Minibinder replacements against a Bacteroidota ABC transporter ATPase

A tryptophan in a helix near the target's C terminus stands out in this site, which mixes hydrophobic side chains with arginines and an aspartate. The target is an ABC transporter ATPase from Bacteroidota, possibly just one domain of it, and the binder has 69 residues. All structures and binding effects here come from computation, not from experiment.

Target sequence: MLTPKIAHLPDFDDASRVWVYVSARPLSQAEAETLQEAIDDFTERWTAHNRALKAVGEVFARQFVLLMVDESQAGASGCSIDQSVHFLEAMSHQMGVDLLERMRFGWVEDGRLHMAHRDEFAEYVRSHRIGPSTLVVNTLVQTKRDLRERWLVSFDQSWHQRVV

Starting binder: QRPKTAEEAREEYEELRRLWREYFGEDLPFEDVDFSEFDPGDPGFLLEFEQYTAYAQLAIEKAAEEEEQ

Predicted complex (target, then binder):
């Protein structure tokens, strides 16, 4: 599966707000399961101005953390975002892995997800391993709709081409 | 350098928007940032702000270097 499951949840509005985070390395299966349980606990307790948020989260492909809030009832606040960052920082310390990596990029090759830091990714572009039509992972999606429709985009239509 | 006020953050963001349009001929491909929520002592907002700006800044720096060549 190459698209996160939360992109298809029928009970969340397509305008639901999405945050995507990247692990600095692949998580083990055990690490991903532990993190998923912690995410489930966090989103169940996640609030804005003492109101519960309608939220879910997903560890995807042992590489990504996604958080999603349906803001039709209560929207995320600066304090809510701070809660989620503190949660991810705490999990990063617990697990010994940085979950807030920004310069690891994903692409699809032979139906499989691959990840590399920007410098290696750029070398793969220069050597034509990653071409204009290669599907790359758009971690800057901001809504459930875009998560469903624009998670994978061609390299030549992506922000990645501007930073390699 | 992290911005210390909402005004500094907004000014930095708008300069990135101007430069992006200058180098790439399009609007910055991120949603508008609500700076009324900005608190310089709040790491959550700063992380979100940096998520929007880090790629823009890198892209602009790279484009500027290539133009000088």
């Amino acid at each position: 599966m190459l698209t996160p499951k939360i992109a298809h949840l029928p009970d969340f509005d397509d305008a639901s707000r999405v945050w995507v985070y990247v692990s600095a390395r692949p998580l083990s299966q055990a690490e991903a399961e532990t993190l998923q349980e912690a995410i489930d606990d966090f989103t169940e307790r996640w609030t804005a101005h003492n109101r519960a948020l309608k939220a879910v989260g997903e560890v995807f492909a042992r590489q990504f953390v996604l958080l999603m809030v349906d803001e039709s009832q209560a929207g995320a606040s600066g304090c809510s975002i701070d809660q989620s960052v503190h949660f991810l920082e705490a999990m990063s310390h617990q697990m010994g892995v940085d979950l807030l990596e920004r310069m690891r990029f994903g692409w699809v090759e032979d139906g499989r997800l691959h990840m590399a830091h920007r410098d290696e990714f750029a070398e793969y572009v220069r050597s034509h391993r990653i071409g204009p039509s290669t599907l790359v992972v758009n971690t800057l999606v901001q809504t459930k709709r875009d998560l469903r429709e624009r998670w994978l985009v061609s390299f030549d239509q992506s922000w990645h081409q501007r930073v390699v | 350098q992290r911005p210390k006020t909402a005004e500094e953050a907004r000014e930095e963001y708008e300069e990135l928007r101007r430069l992006w349009r200058e180098y790439f001929g399009e609007d910055l491909p991120f949603e508008d940032v609500d700076f009324s929520e900005f608190d310089p002592g709040d790491p959550g907002f700063l992380l979100e702000f940096e998520q929007y700006t880090a790629y823009a800044q890198l892209a602009i720096e790279k484009a500027a270097e290539e133009e000088e060549q």

That tryptophan is the target's W159. The starting binder lays its second helix along the target's D82, V85, R102, M103 and W159, while its first helix meets R162 and the connecting loop meets L140 and Q142. Each mutant carries replacements in the binder and is compared with the template, the best design so far.

1. G44R lowers predicted affinity. The binder's G44, early in helix 2, makes a backbone hydrogen bond to the target's D82, whereas the mutant has no reliable pose. Arginine could complement that aspartate, but there may be too little room for it.

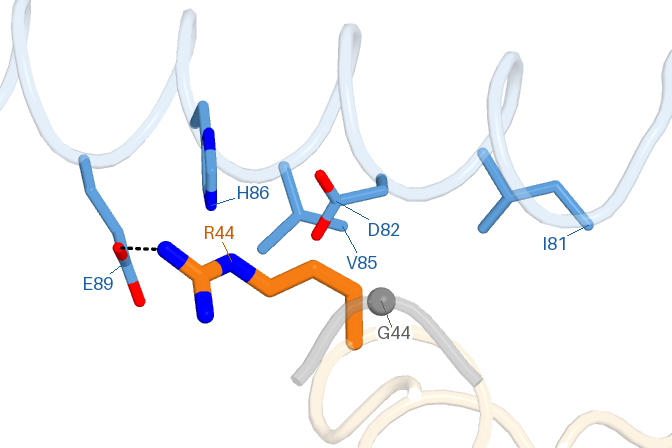
G44R beside target D82, V85 and H86, with the old side chain gray, the new one orange and target residues blue. Each close-up shows one of several predicted models, with close polar atoms joined by dashes; a bond that most other predictions lack is treated as absent in the text.

2. With L58P, predicted affinity is lower. The leucine in helix 2 rests against the target's M103, R118 and V163, and with proline the binder cannot be placed confidently. Proline lacks a backbone NH, so it probably distorts the helix while also giving up hydrophobic contact.

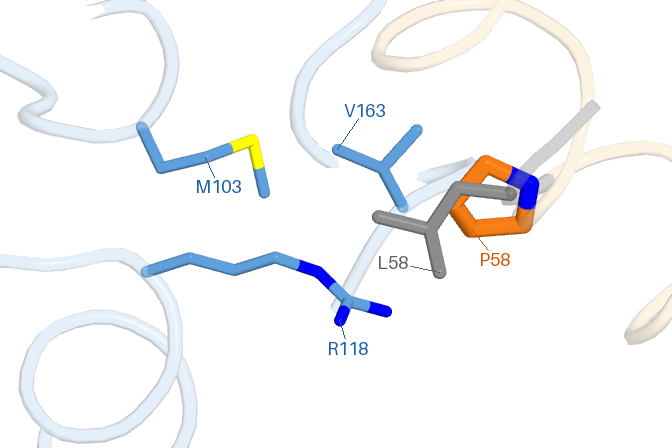
L58P with target M103, R118 and V163.

3. Y55V+L58Q+A59Y gives lower predicted affinity. In helix 2, Y55 hydrogen-bonds to the target's R102 backbone and touches M103, F105, L140 and W159, while L58 meets M103 and A59 meets R162. The mutant's pose is uncertain. Lost bulk, added polarity or crowding could each be responsible.

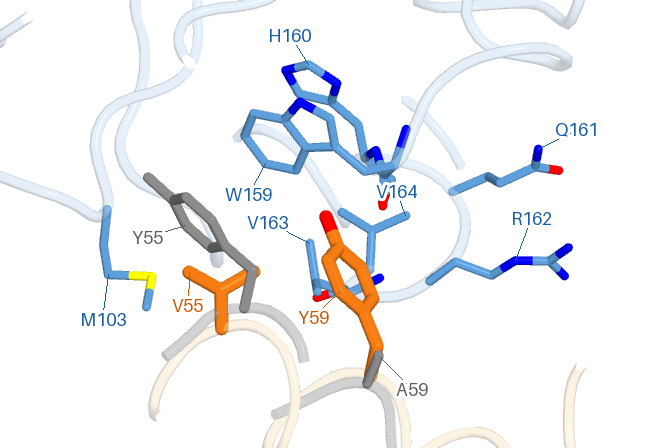
Y55V and A59Y laid onto the template's pose, near target M103, W159 and R162.

4. Predicted affinity is much higher with D42S. The binder's loop aspartate sits against the target's D82, putting negative charges side by side. Serine hydrogen-bonds to D82 instead, so repulsion apparently gives way to attraction. This mutant becomes the template.

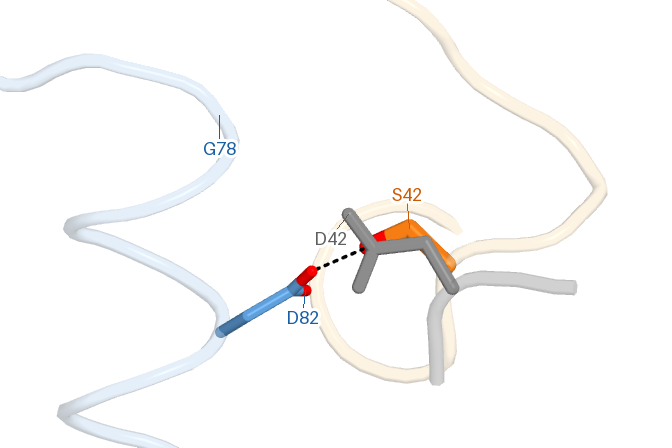
D42S with target G78 and D82.

5. F24T+D32N+E37Q has lower predicted affinity. F24 in helix 1 leans on the target's R162, a contact that threonine loses. In the loop, position 32 still only grazes target Q142 and position 37 stays unengaged. The binder's E50 gains a salt bridge to R102, but its E48, Y55 and K62 lose contacts. The missing ring is one plausible cause.

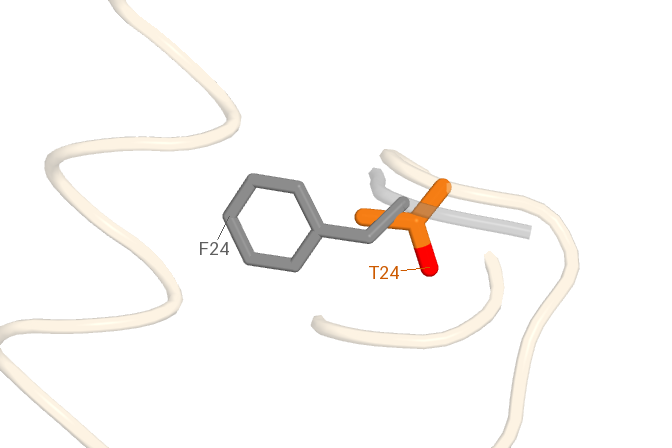
F24T, with the old binder laid onto the new pose and no target residue near enough to draw.

6. E50L leaves predicted affinity lower. Both side chains at this helix 2 position merely brush the target's R102, so direct contacts do not explain the result. Glutamate may offer a longer-range attraction to the arginine that leucine cannot.

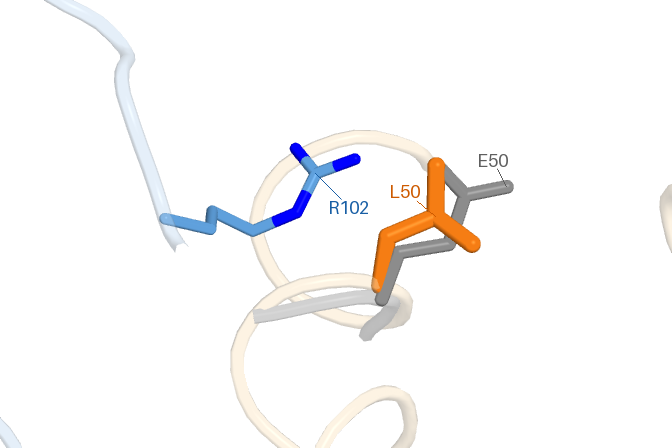
E50L with target R102.

7. For E37P+F45Y+E50D, predicted affinity is far lower. The previously unengaged loop position 37 now skims the target's G78. In helix 2, F45 lies against G78, whereas tyrosine only brushes D82. D50 forms a salt bridge with target R102, evidently not enough to offset what may be poorer packing or a stiffened loop.

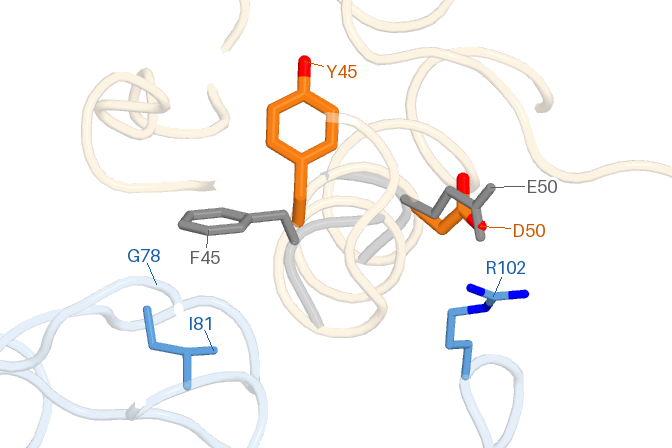
F45Y and E50D with target G78, I81 and R102.

8. E26D+L47H+E50A lowers predicted affinity. The shorter loop acid keeps its salt bridge to the target's R162. H47 retains leucine's contact with target V85, reaches L100 and hydrogen-bonds to R102, while position 50 stays marginal. The contacts alone do not explain the decline, though burying a polar histidine or removing the charge at 50 might.

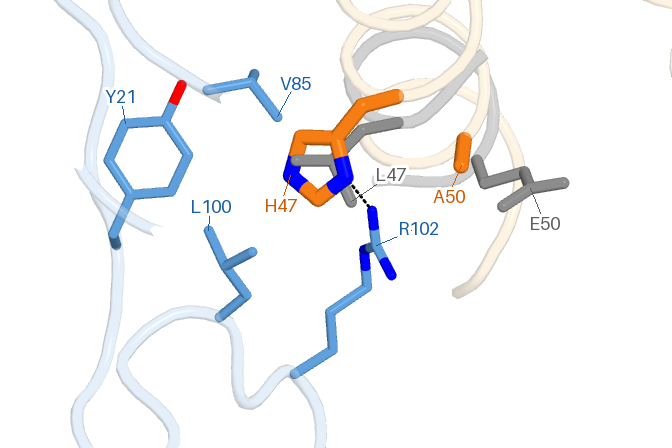
L47H and E50A with target V85, L100 and R102.

9. Predicted affinity is much lower for E26H+Q51E+Y55L. The replacements remove the acid paired with the target's R162, the glutamine bonded to its V20 backbone and the ring against its W159. No dependable pose emerges, and their effects cannot be separated.

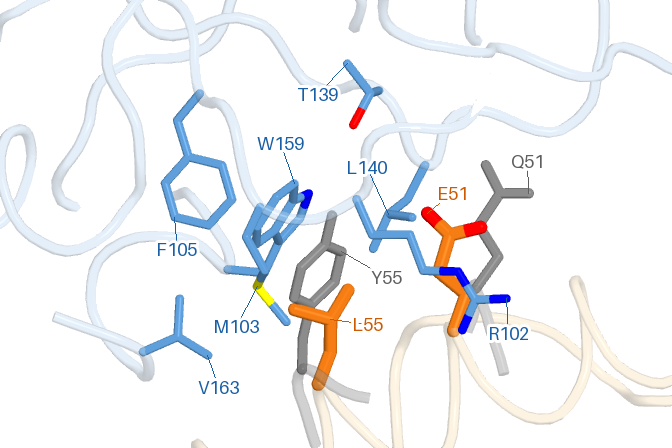
Y55L and Q51E with target R102, M103, L140 and W159.

10. A56I leaves predicted affinity about the same. Neither residue at this helix 2 position makes lasting contact with the target, so the extra bulk seems to go unused. The binder's E31 also comes near the like-charged target D146. The template is unchanged.

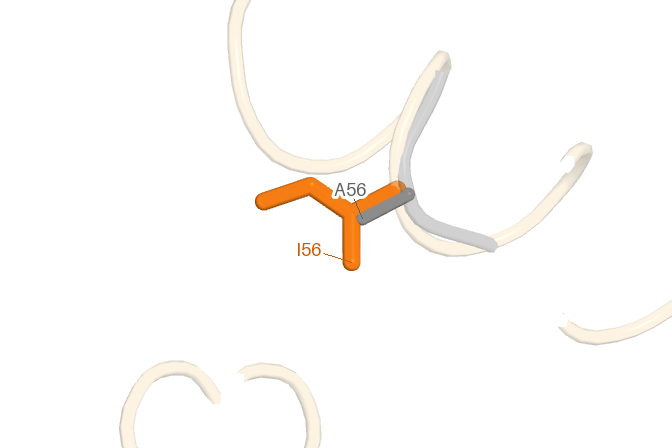
A56I, with no target residue near enough to draw.

11. With F30M+Q51Y+L58F, predicted affinity is far lower. In the template, loop residue F30 touches the target's L140, Q51 bonds to its V20 backbone and L58 fits against M103, R118 and V163. The mutant has no convincing placement, perhaps because the new rings crowd the contact face of helix 2.

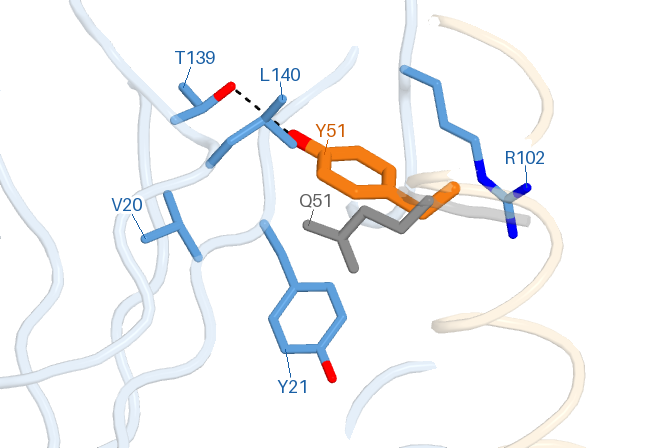
Q51Y with target V20, Y21, R102 and L140.

12. A54E+Y55I+L58I raises predicted affinity. All lie in helix 2. Where alanine hardly reaches the target's R102, E54 forms a salt bridge and also touches M103. I55 gives up tyrosine's hydrogen bond but keeps target M103 and W159, and I58 keeps leucine's partners. The salt bridge is a plausible contributor, though it is not tested alone. The mutant becomes the template, showing that position 55 need not be aromatic.

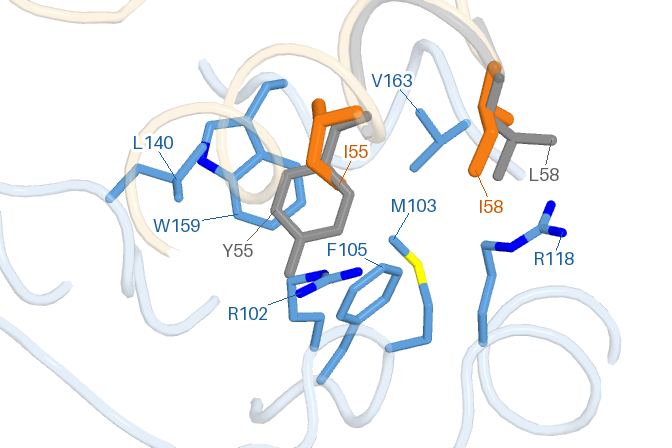
Y55I and L58I with target M103, R118, W159 and V163.

13. Predicted affinity is higher with R21K+D32N+Q51K. Position 21 in helix 1 stays clear of the target. N32 gains a backbone hydrogen bond to target Q142 as the binder's E31 loses its own. Q51 touches target L140 in this template, and the longer lysine keeps that contact, lies along R102 and bonds to the V20 backbone. D32N also appears in mutant 5, so it guarantees no gain. All three replacements are carried forward.

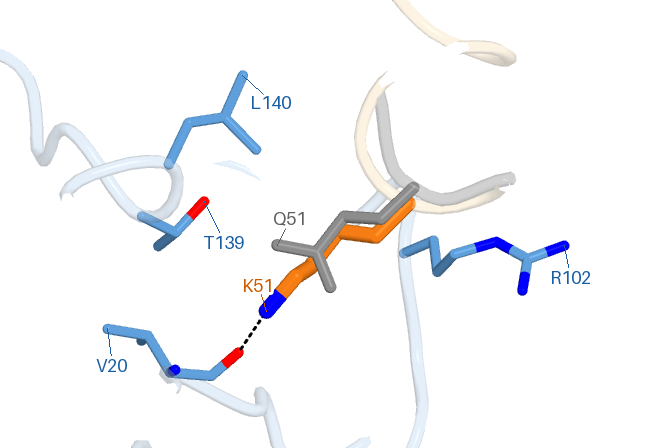
Q51K with target V20, R102 and L140.

14. Y52I gives higher predicted affinity. The helix 2 tyrosine contacts the target's L140 and Q142, while isoleucine scarcely reaches L140. The binder's W20 and P29 now settle against target W159, and P29 also against L140, although K51 and I55 each give up a contact. The smaller side chain may let helix 1 and the loop seat better. This is the new template.

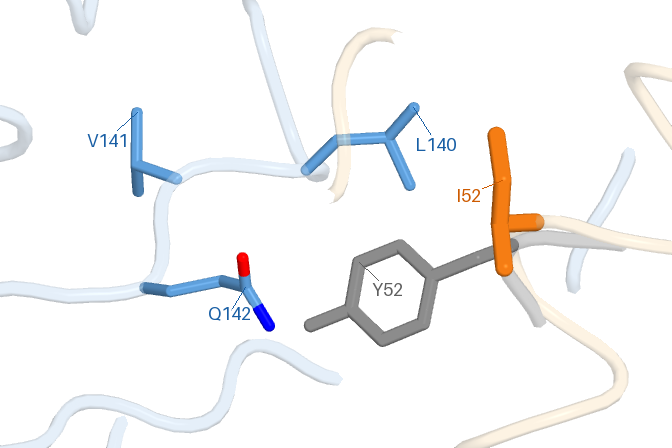
Y52I with target L140, V141 and Q142.

15. E37M makes predicted affinity lower. By now the loop's E37 forms a salt bridge with the target's R17 and lies against S77, G78 and I81. Methionine touches A76, S77 and I81 but cannot pair with the arginine, which probably matters. The binder's W20 and P29 also lose target W159, while F30 picks it up.

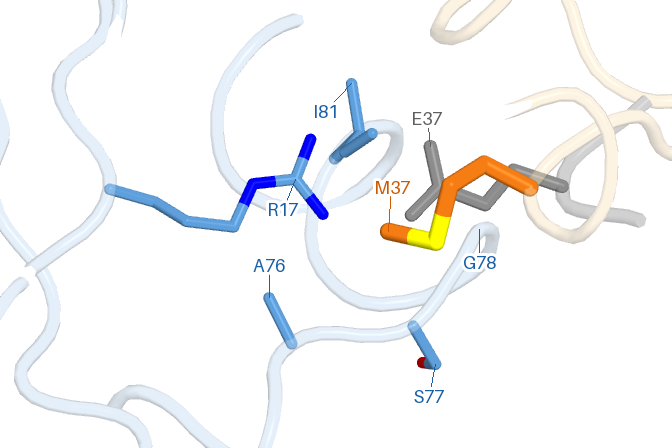
E37M with target R17, S77 and I81.

16. E26Q+E31L+E50W has much lower predicted affinity. Salt bridges from E26 to the target's R162 and from E50 to its R102 disappear, as does E31's backbone hydrogen bond to Q142. The binder's W20 and P29 again leave target W159. Stripping acids from an arginine-rich interface is a likely cause.

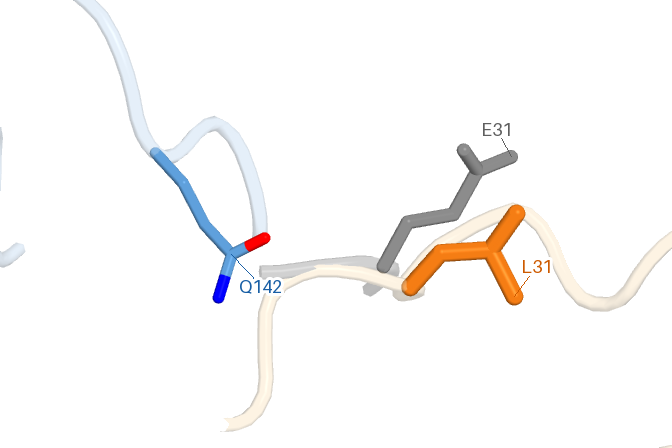
E31L with target Q142.

17. For F24H+I58P+A59T, predicted affinity is far lower. H24 still meets the target's R162, but T59 hardly does. P58 retains target V163 and loses M103 and R118, and the binder's E54 also slips off M103. As in mutant 2, proline may disrupt helix 2, though here it is not the only change.

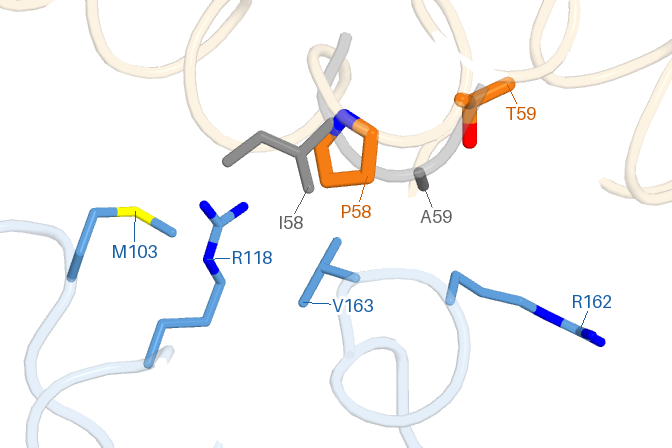
I58P and A59T with target M103, R118, R162 and V163.

The best design is mutant 14, which combines R21K+D32N+D42S+Q51K+Y52I+A54E+Y55I+L58I. Its interface is modelled with confidence, and its predicted affinity is far higher than the starting binder's.

Final binder: QRPKTAEEAREEYEELRRLWKEYFGEDLPFENVDFSEFDPGSPGFLLEFEKITEIAQIAIEKAAEEEEQ

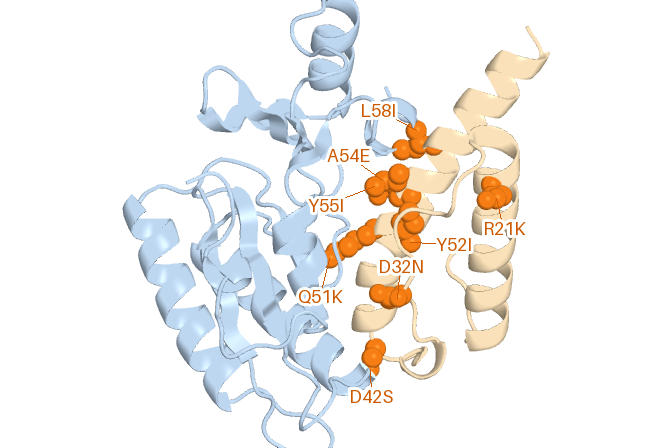
The final complex, with the target pale blue, the binder pale orange and side chains that differ from the start as orange spheres.

The predictions favor a hydrophobic center bordered by acids. The binder's W20, P29 and I55 cover the target's W159, I58 meets M103 and V163, F30 meets L140, and L47 meets V85. Isoleucine serves at 55 and 58, and is preferred to tyrosine at 52. Glutamates suit the target's arginines, with E26 facing R162, E37 facing R17, and E50 and E54 facing R102. The binder's F24 and A59 also rest on R162, and its K51 reaches the target's V20 backbone.

Beside the target's D82, the predictions favor a small, neutral hydrogen-bond donor at 42 and keeping glycine at 44. They argue against an acid at 42, proline at 58 and hydrophobic substitutes for the glutamates at 37 and 50. Rings at 51 and 58 also look unfavorable, though they are only tested together and alongside another replacement.